Mutating a minibinder against a YCII-related domain-containing protein

The target is a YCII-related domain-containing protein from Actinomycetes.

Target sequence: MPRRSPWRRAPARPHTSETTEREASMKYLLLITANPAINAHFAALSDEERQREFQLYWDIESDLEASGELVDSKAVDGDTQFVVTRGTDGPTVTEAPAGDAEVVTGYYLVDVVDQARAAEIAARFPEAAVDGGGIRLTRVWTQDDFDAAMS

Starting binder: RRSFLDFPFGSIGSPRALLELIKYYLGEDEFDEEEQKKYIAIAVYIQKNFDSLEEIIEYLKSLA

Structure prediction before any mutation:
């Protein structure tokens, strides 16, 4: 059904052992979020400003696909999120709090050389420029990370 | 009524979600600069003119 799938990935990062040592070895999760400050920002945009911010999203994803740094990305439903706890007869499911809380609306999983590169990517998103906004950036541990720790 | 997220028709109207919908319905092939401009204009138009996912999907299908 998907006509394009940024979540389909090529085999592990290209590796040229003799001449080029480009290895993307660290994974980071970038969480796109909404909160009142971010919502107010988007509500106030002119048509031209909206067009520029859409172009940024398009360019970021296209650049990451071209560089091989994009592992996966998805938009998620920010309006219908739940908290699940253990109840006496199975799971208890309640709606997650809304309003002033930070709500995840999407994510990018990137495979990059270091944290500085991940931060550079995160800083490109419009949410990063909003006072009171930002992109949540967190390291995703990989088997290579665990193997290195055990050596 | 709008969701607590200040986008038309909730979080599906966010830039991230709209790009996925547009790519799904309209983006089969590579995009040159002119095609990208067209799809971005479509995204802006959707944000300003529709109140439901159903309307958005029907609009995109009409363009495909």
């Amino acid at each position: 059904m998907p006509r394009r799938s940024p979540w389909r990935r090529a085999p592990a990062r290209p590796h040229t052992s003799e001449t080029t040592e480009r290895e993307a070895s660290m994974k980071y999760l970038l969480l796109i979020t909404a909160n009142p400050a971010i919502n107010a920002h988007f509500a106030a945009l002119s048509d031209e400003e909206r067009q520029r911010e859409f172009q940024l999203y398009w360019d970021i994803e296209s650049d990451l696909e071209a560089s091989g740094e994009l592992v996966d990305s998805k938009a998620v439903d920010g309006d219908t999120q739940f908290v699940v706890t253990r109840g006496t007869d199975g799971p208890t499911v309640t709606e997650a709090p809304a309003g002033d809380a930070e709500v995840v609306t999407g994510y990018y999983l990137v495979d990059v050389v270091d944290q500085a590169r991940a931060a550079e990517i995160a800083a490109r998103f419009p949410e990063a420029a909003v006072d009171g906004g930002g992109i949540r950036l967190t390291r995703v541990w990989t088997q290579d990370d665990f193997d290195a720790a055990m050596s | 009524r709008r969701s607590f997220l200040d986008f038309p028709f909730g979080s599906i109207g966010s830039p991230r979600a709209l790009l996925e919908l547009i790519k799904y319905y309209l983006g089969e092939d590579e995009f040159d600069e002119e095609e990208q401009k067209k799809y971005i204009a479509i995204a802006v138009y959707i944000q300003k003119n529709f109140d439901s996912l159903e309307e958005i999907i029907e609009y995109l299908k009409s363009l495909a």

All the structures and changes in binding described here come from computation, and none has been measured.

The first mutant combines S11->Y, in a binder loop, with A43->I, in helix 2. The starting design has no reliable placement on the target, so neither original residue has contacts to describe. The predicted change in binding is a decrease. Both mutations add bulk, but the mutant cannot be placed either, so there is no structural explanation. The starting sequence remains the working design.

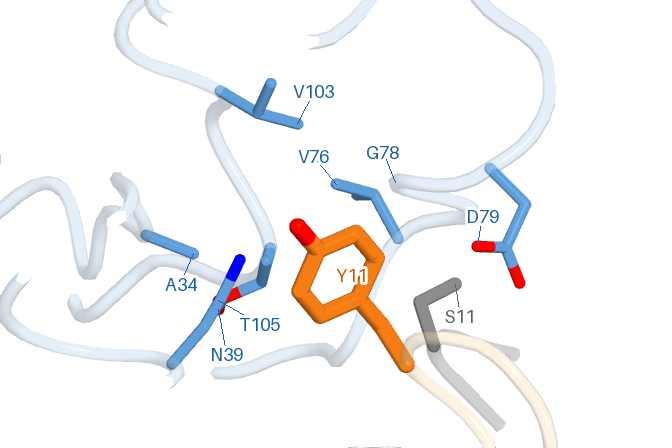
S11->Y is shown near target N39, G78 and D79, with the old side chain in gray, the new one in orange and target residues in blue. In every panel, a dashed line is a polar contact in that particular model; the text goes by what most predictions agree on, which may be fewer bonds.

Next is L26->F in the binder's helix 1, again with no known contacts beforehand. Once it is introduced, the predicted interaction stays about the same. The aromatic ring brings no settled binding mode, and the leucine stays.

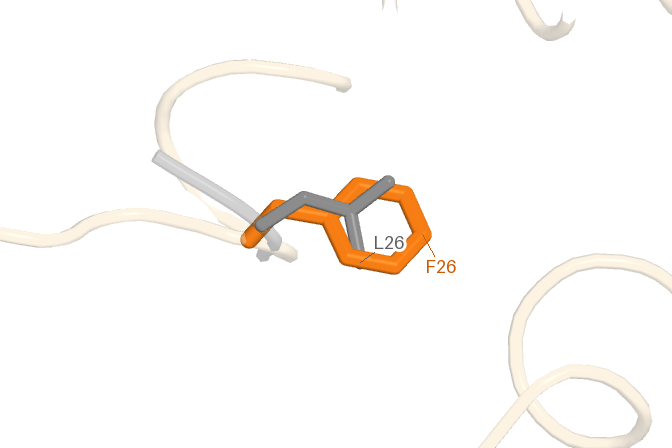
L26->F is shown with no target residue near enough to draw.

S14->R and F31->K change two loop residues of the still unplaced binder. Taken together, they appear to favor binding strongly in the prediction, and this mutant becomes the working design. The binder now has a defined pose, in which its R14 forms a salt bridge with target E127, hydrogen-bonds to the backbone of target T33 and rests against target T105. Binder K31 makes no consistent contact. Arginine's reach and charge plausibly anchor the loop, though this pair alone cannot separate the two mutations.

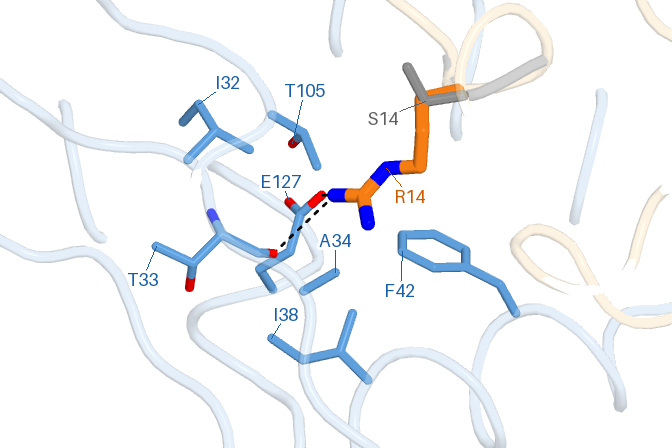
S14->R is shown with target T33, T105 and E127.

R14->N replaces that loop arginine, which engages target T33, T105 and E127, with a short, neutral amide. The resulting complex is predicted to bind far less tightly than the working design, and its pose becomes uncertain. Asparagine presumably lacks the length and charge to hold these partners. Since binder K31 is still present, this isolates the arginine as important, and it stays.

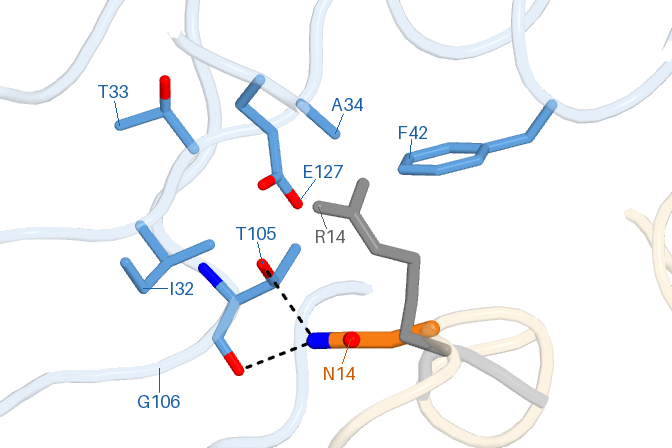
R14->N is shown among target T33, F42, T105 and E127.

Another mutant pairs L19->Y in helix 1 with E30->D in a loop. Binder L19 lies against target F54 and W58, while binder E30 is near the similarly charged target E65. Against the working design, predicted binding comes out far worse, and the pair is dropped. No dependable pose remains. Tyrosine may fit poorly in the leucine's space, and aspartate keeps the negative charge, but their effects cannot be separated.

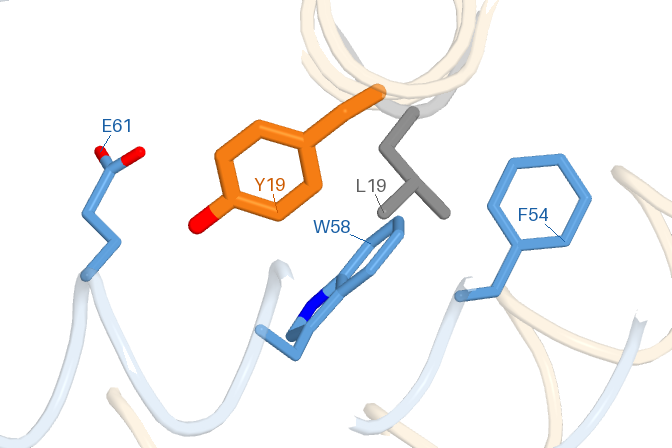
L19->Y is shown beside target F54, W58 and E61.

I12->N alters a binder loop residue that has no lasting contact with the target. Per the model, it lowers affinity sharply, so the isoleucine stays. The binder can no longer be placed with confidence, which direct contacts do not explain. One possibility is that the hydrophobic side chain helps shape the loop carrying binder S11 and R14.

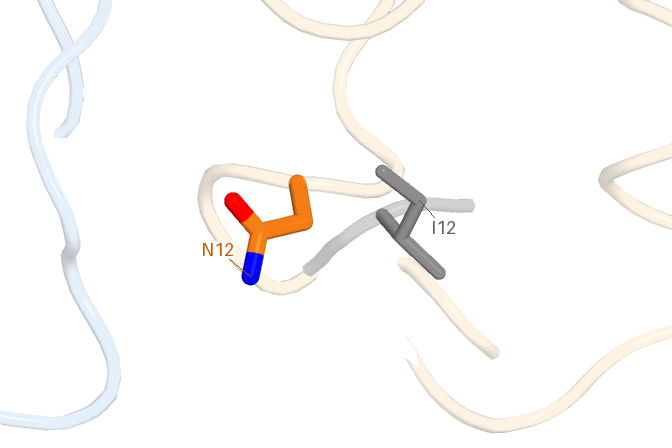
I12->N is shown without any target residue in drawing range.

P15->I and R16->N change neighbors in helix 1. The proline touches target F54 and Y57. The arginine lies along target Y57, S73, K74, A75 and Y108, with hydrogen bonds to that serine and a salt bridge to target E61. The computed effect on binding is a large decrease, and neither mutation is kept.

In a shifted pose, binder I15 touches target F42, E53, F54 and Y57, while binder N16 touches target Y57 and A75 and hydrogen-bonds to the backbone of target T105. Binder S11 loses a hydrogen bond to target D79, and binder R14 loses its bridge to target E127. The new contacts probably fail to repay the disturbance to the loop, though either mutation could be responsible.

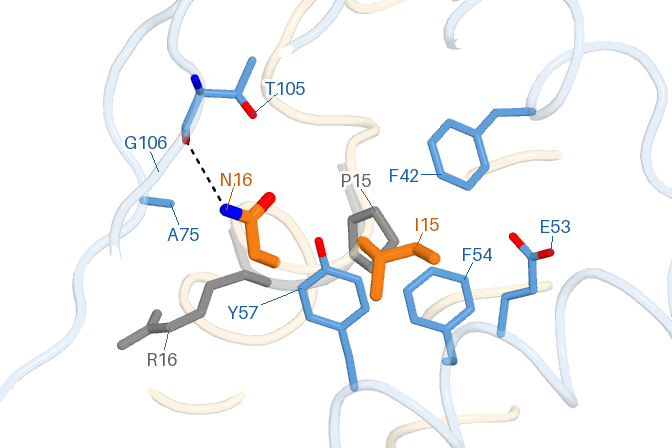
P15->I and R16->N are shown with target F42, F54, Y57, A75 and T105.

L18->A in helix 1 comes with Y39->F in helix 2. The leucine sits against target F54 and the tyrosine against target W58. With both introduced, the modelled interaction weakens greatly, and the working design stands. The mutant has no trustworthy pose. Trimming the leucine may uncover part of the aromatic patch, but losing the tyrosine hydroxyl could also matter.

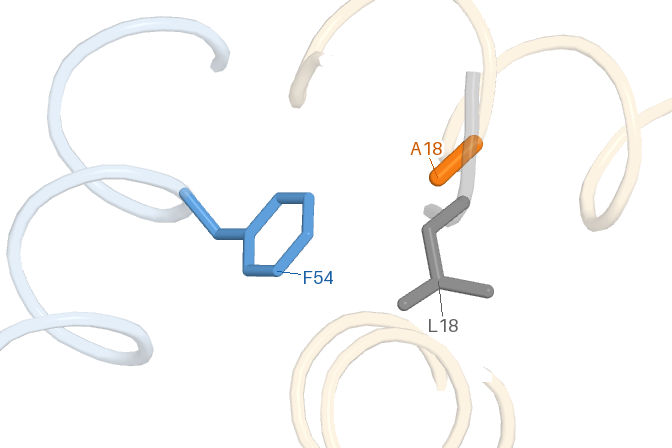
L18->A is shown next to target F54.

L19->G and I40->R affect helices 1 and 2, respectively. The leucine contacts target F54 and W58, and the isoleucine contacts target Q51, F54, Q55 and W58. As a pair, they appear to disfavor binding heavily in the prediction and are discarded. No clear pose emerges. Glycine removes a side chain and tends to destabilize helices, while arginine brings charge to a largely hydrophobic contact, so either could do the damage.

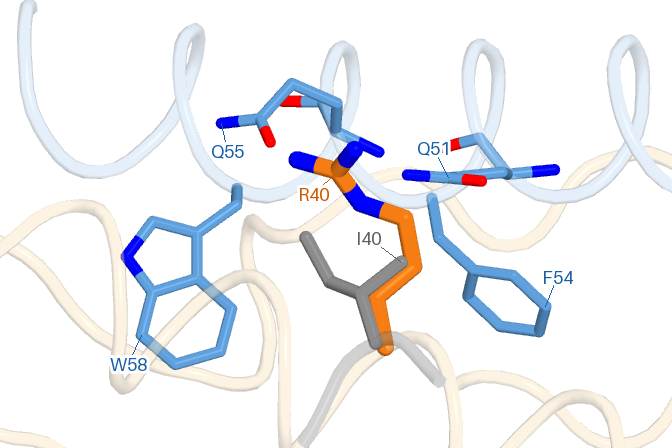
I40->R is shown with target Q51, F54, Q55 and W58, with the mutant laid onto the earlier design's pose.

E30->S removes the binder loop's negative charge near target E65. This complex is expected to bind about as tightly as the working design, so the glutamate stays. The serine has no steady partner, and elsewhere binder F4 picks up a contact with target N39. The repulsion probably costs little, perhaps because water screens it.

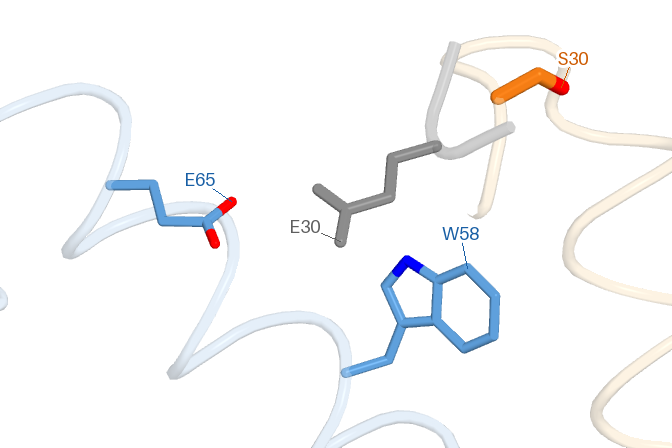
E30->S is shown with target W58 and E65.

S11->H changes a loop serine that nestles against target G78, hydrogen-bonds to its backbone, and bonds to target D79 through both its own backbone and its side chain. Compared with the working design, predicted binding is far worse, and the serine is retained. Histidine only grazes those two residues and the pose shifts, taking binder I40 off target W58 and binder E30 away from target E65. A small hydroxyl seems to suit this close approach better than a ring.

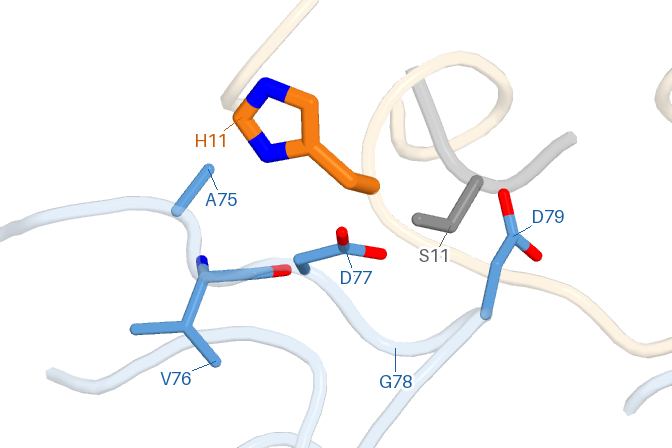
S11->H is shown against target D77, G78 and D79.

L19->M puts a more flexible side chain in place of the helix 1 leucine on target F54 and W58. According to the model, this lowers affinity, and it is not carried forward. Methionine touches target Y57 and W58 instead. Binder K23 gains a salt bridge to target E61, while binder R14 gains a hydrogen bond to target N39 but loses its bridge to target E127. The lost contacts apparently outweigh the new ones.

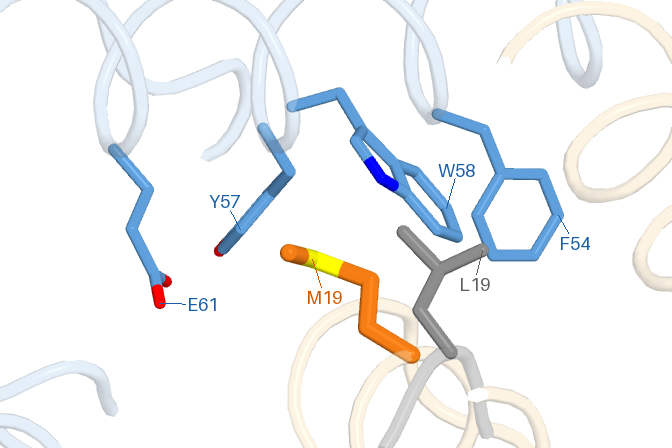
L19->M is shown with target F54, Y57, W58 and E61.

Q36->K changes a helix 2 glutamine that leans on target W58. The predicted change in binding is an increase, making this the working design. Lysine keeps that contact, also touches target Q55 and forms a salt bridge with target D59. It likely works because its hydrocarbon stem can lie along the tryptophan while its charged tip reaches the acid.

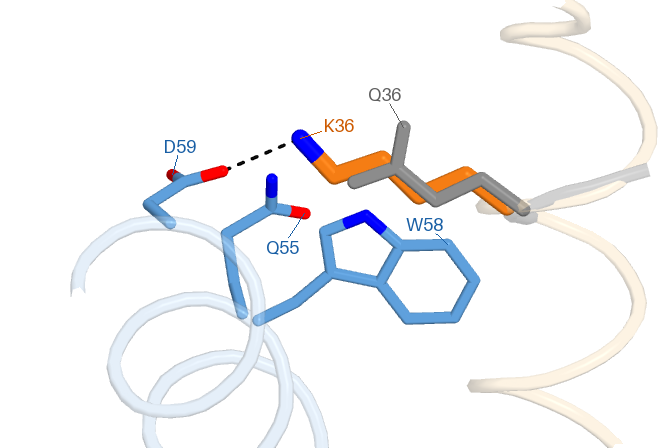
Q36->K is shown with target Q55, W58 and D59.

L19->V shortens the helix 1 side chain facing target F54 and W58. Once it is made, the computed interaction weakens greatly, so leucine stays. Valine still touches both rings, binder I22 now touches them too, and binder K23 pairs with target E61. However, binder S11 loses a hydrogen bond to target D79, and binder V44 leaves target D47 and F54. The shorter, beta-branched residue may keep its partners only at the expense of the fit elsewhere.

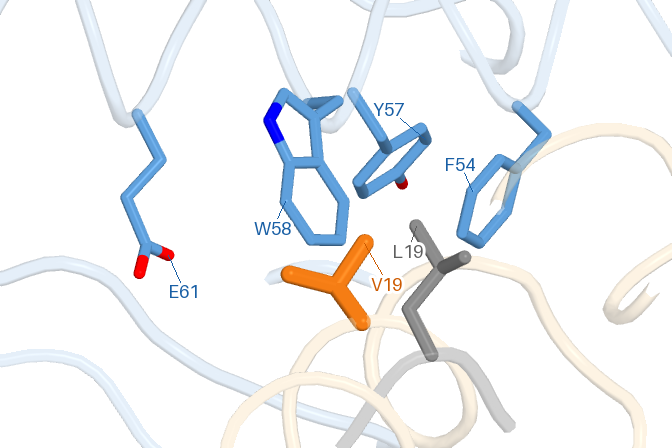
L19->V is shown among target F54, Y57, W58 and E61.

S11->Q lengthens the loop residue that hydrogen-bonds to target G78 and D79. Taken on its own, it is predicted to disfavor binding strongly and is dropped. Glutamine touches target G78, D79 and T105, hydrogen-bonds to target N39 and keeps the bond from its backbone to target D79. The serine's side-chain bonds are gone, however, suggesting that their short-range geometry matters more than polarity alone.

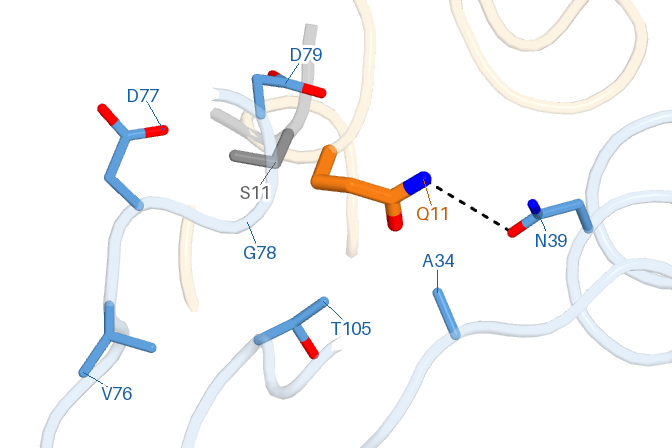
S11->Q is shown with target N39, G78, D79 and T105.

R2->K exchanges positive residues at a binder loop position with no stable target contact. The mutant is predicted to bind about as tightly as the working design and is not adopted. Lysine finds no regular partner either, consistent with a conservative change outside the interface.

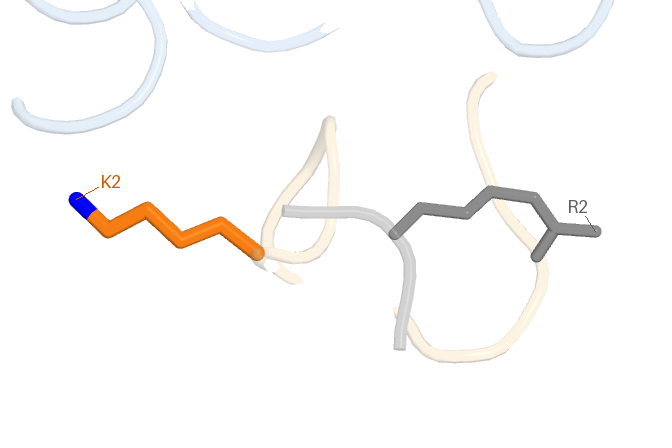
R2->K is shown with the old binder laid onto the new pose and no target residue close enough to draw.

R16->Q replaces the helix 1 arginine that touches target Y57, S73, K74 and Y108, hydrogen-bonds to that serine and pairs with target E61. Relative to the working design, predicted binding is better, and the mutation is kept. Glutamine gives up the salt bridge, settles against target Y57, A75 and Y108, and hydrogen-bonds to the backbones of target K74 and Y107. Binder E20 also comes against target K74 and A75, bonding to the latter's backbone. A closer fit probably outweighs the lost charge pair. The shorter asparagine tried earlier did not make these bonds, though it came with a second mutation.

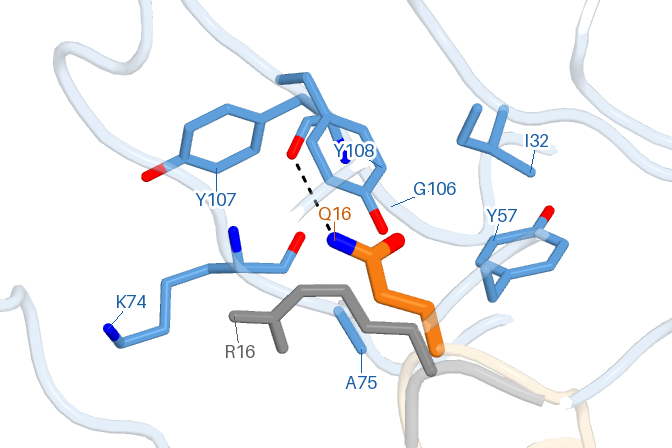
R16->Q is shown with target Y57, K74, A75, Y107 and Y108.

The best design overall carries S14->R, R16->Q, F31->K and Q36->K. It has a confidently modelled interface and is predicted to bind far better than the start.

Final binder: RRSFLDFPFGSIGRPQALLELIKYYLGEDEKDEEEKKKYIAIAVYIQKNFDSLEEIIEYLKSLA

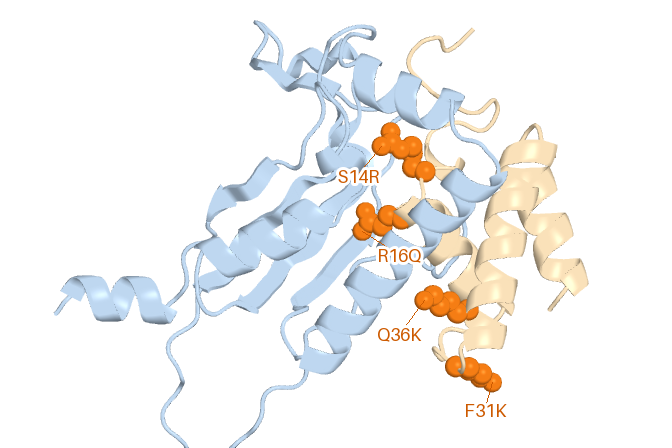
The whole final complex is shown with the target in pale blue, the binder in pale orange and side chains that differ from the start as orange spheres.

For this target, the predictions favor hydrophobic cover over its aromatic F54, Y57 and W58, supplied mainly by binder P15, L18, L19, Y39, I40, A43 and V44. The evidence is clearest at binder position 19, where leucine beats both methionine and valine. The others were changed only in pairs or not at all.

Around that patch, they favor polar side chains of particular lengths: a small serine at binder position 11 for target G78 and D79, arginine at 14 for target E127 and the T33 backbone, glutamine at 16 for the target backbone at K74 and Y107, and lysine at 36 for target D59. Binder Q47 and K48 add polar contacts with target R50 and D47, respectively, though neither was varied.

The predictions argue against enlarging binder S11, replacing its R14 with a short neutral residue, reshaping its L19, or making its I12 polar, even though that isoleucine has no steady target contact. They also favor preserving the loop's hydrogen bonds and salt bridge over collecting new contacts, since several mutants gain contacts while disturbing those anchors and are computed to bind less well.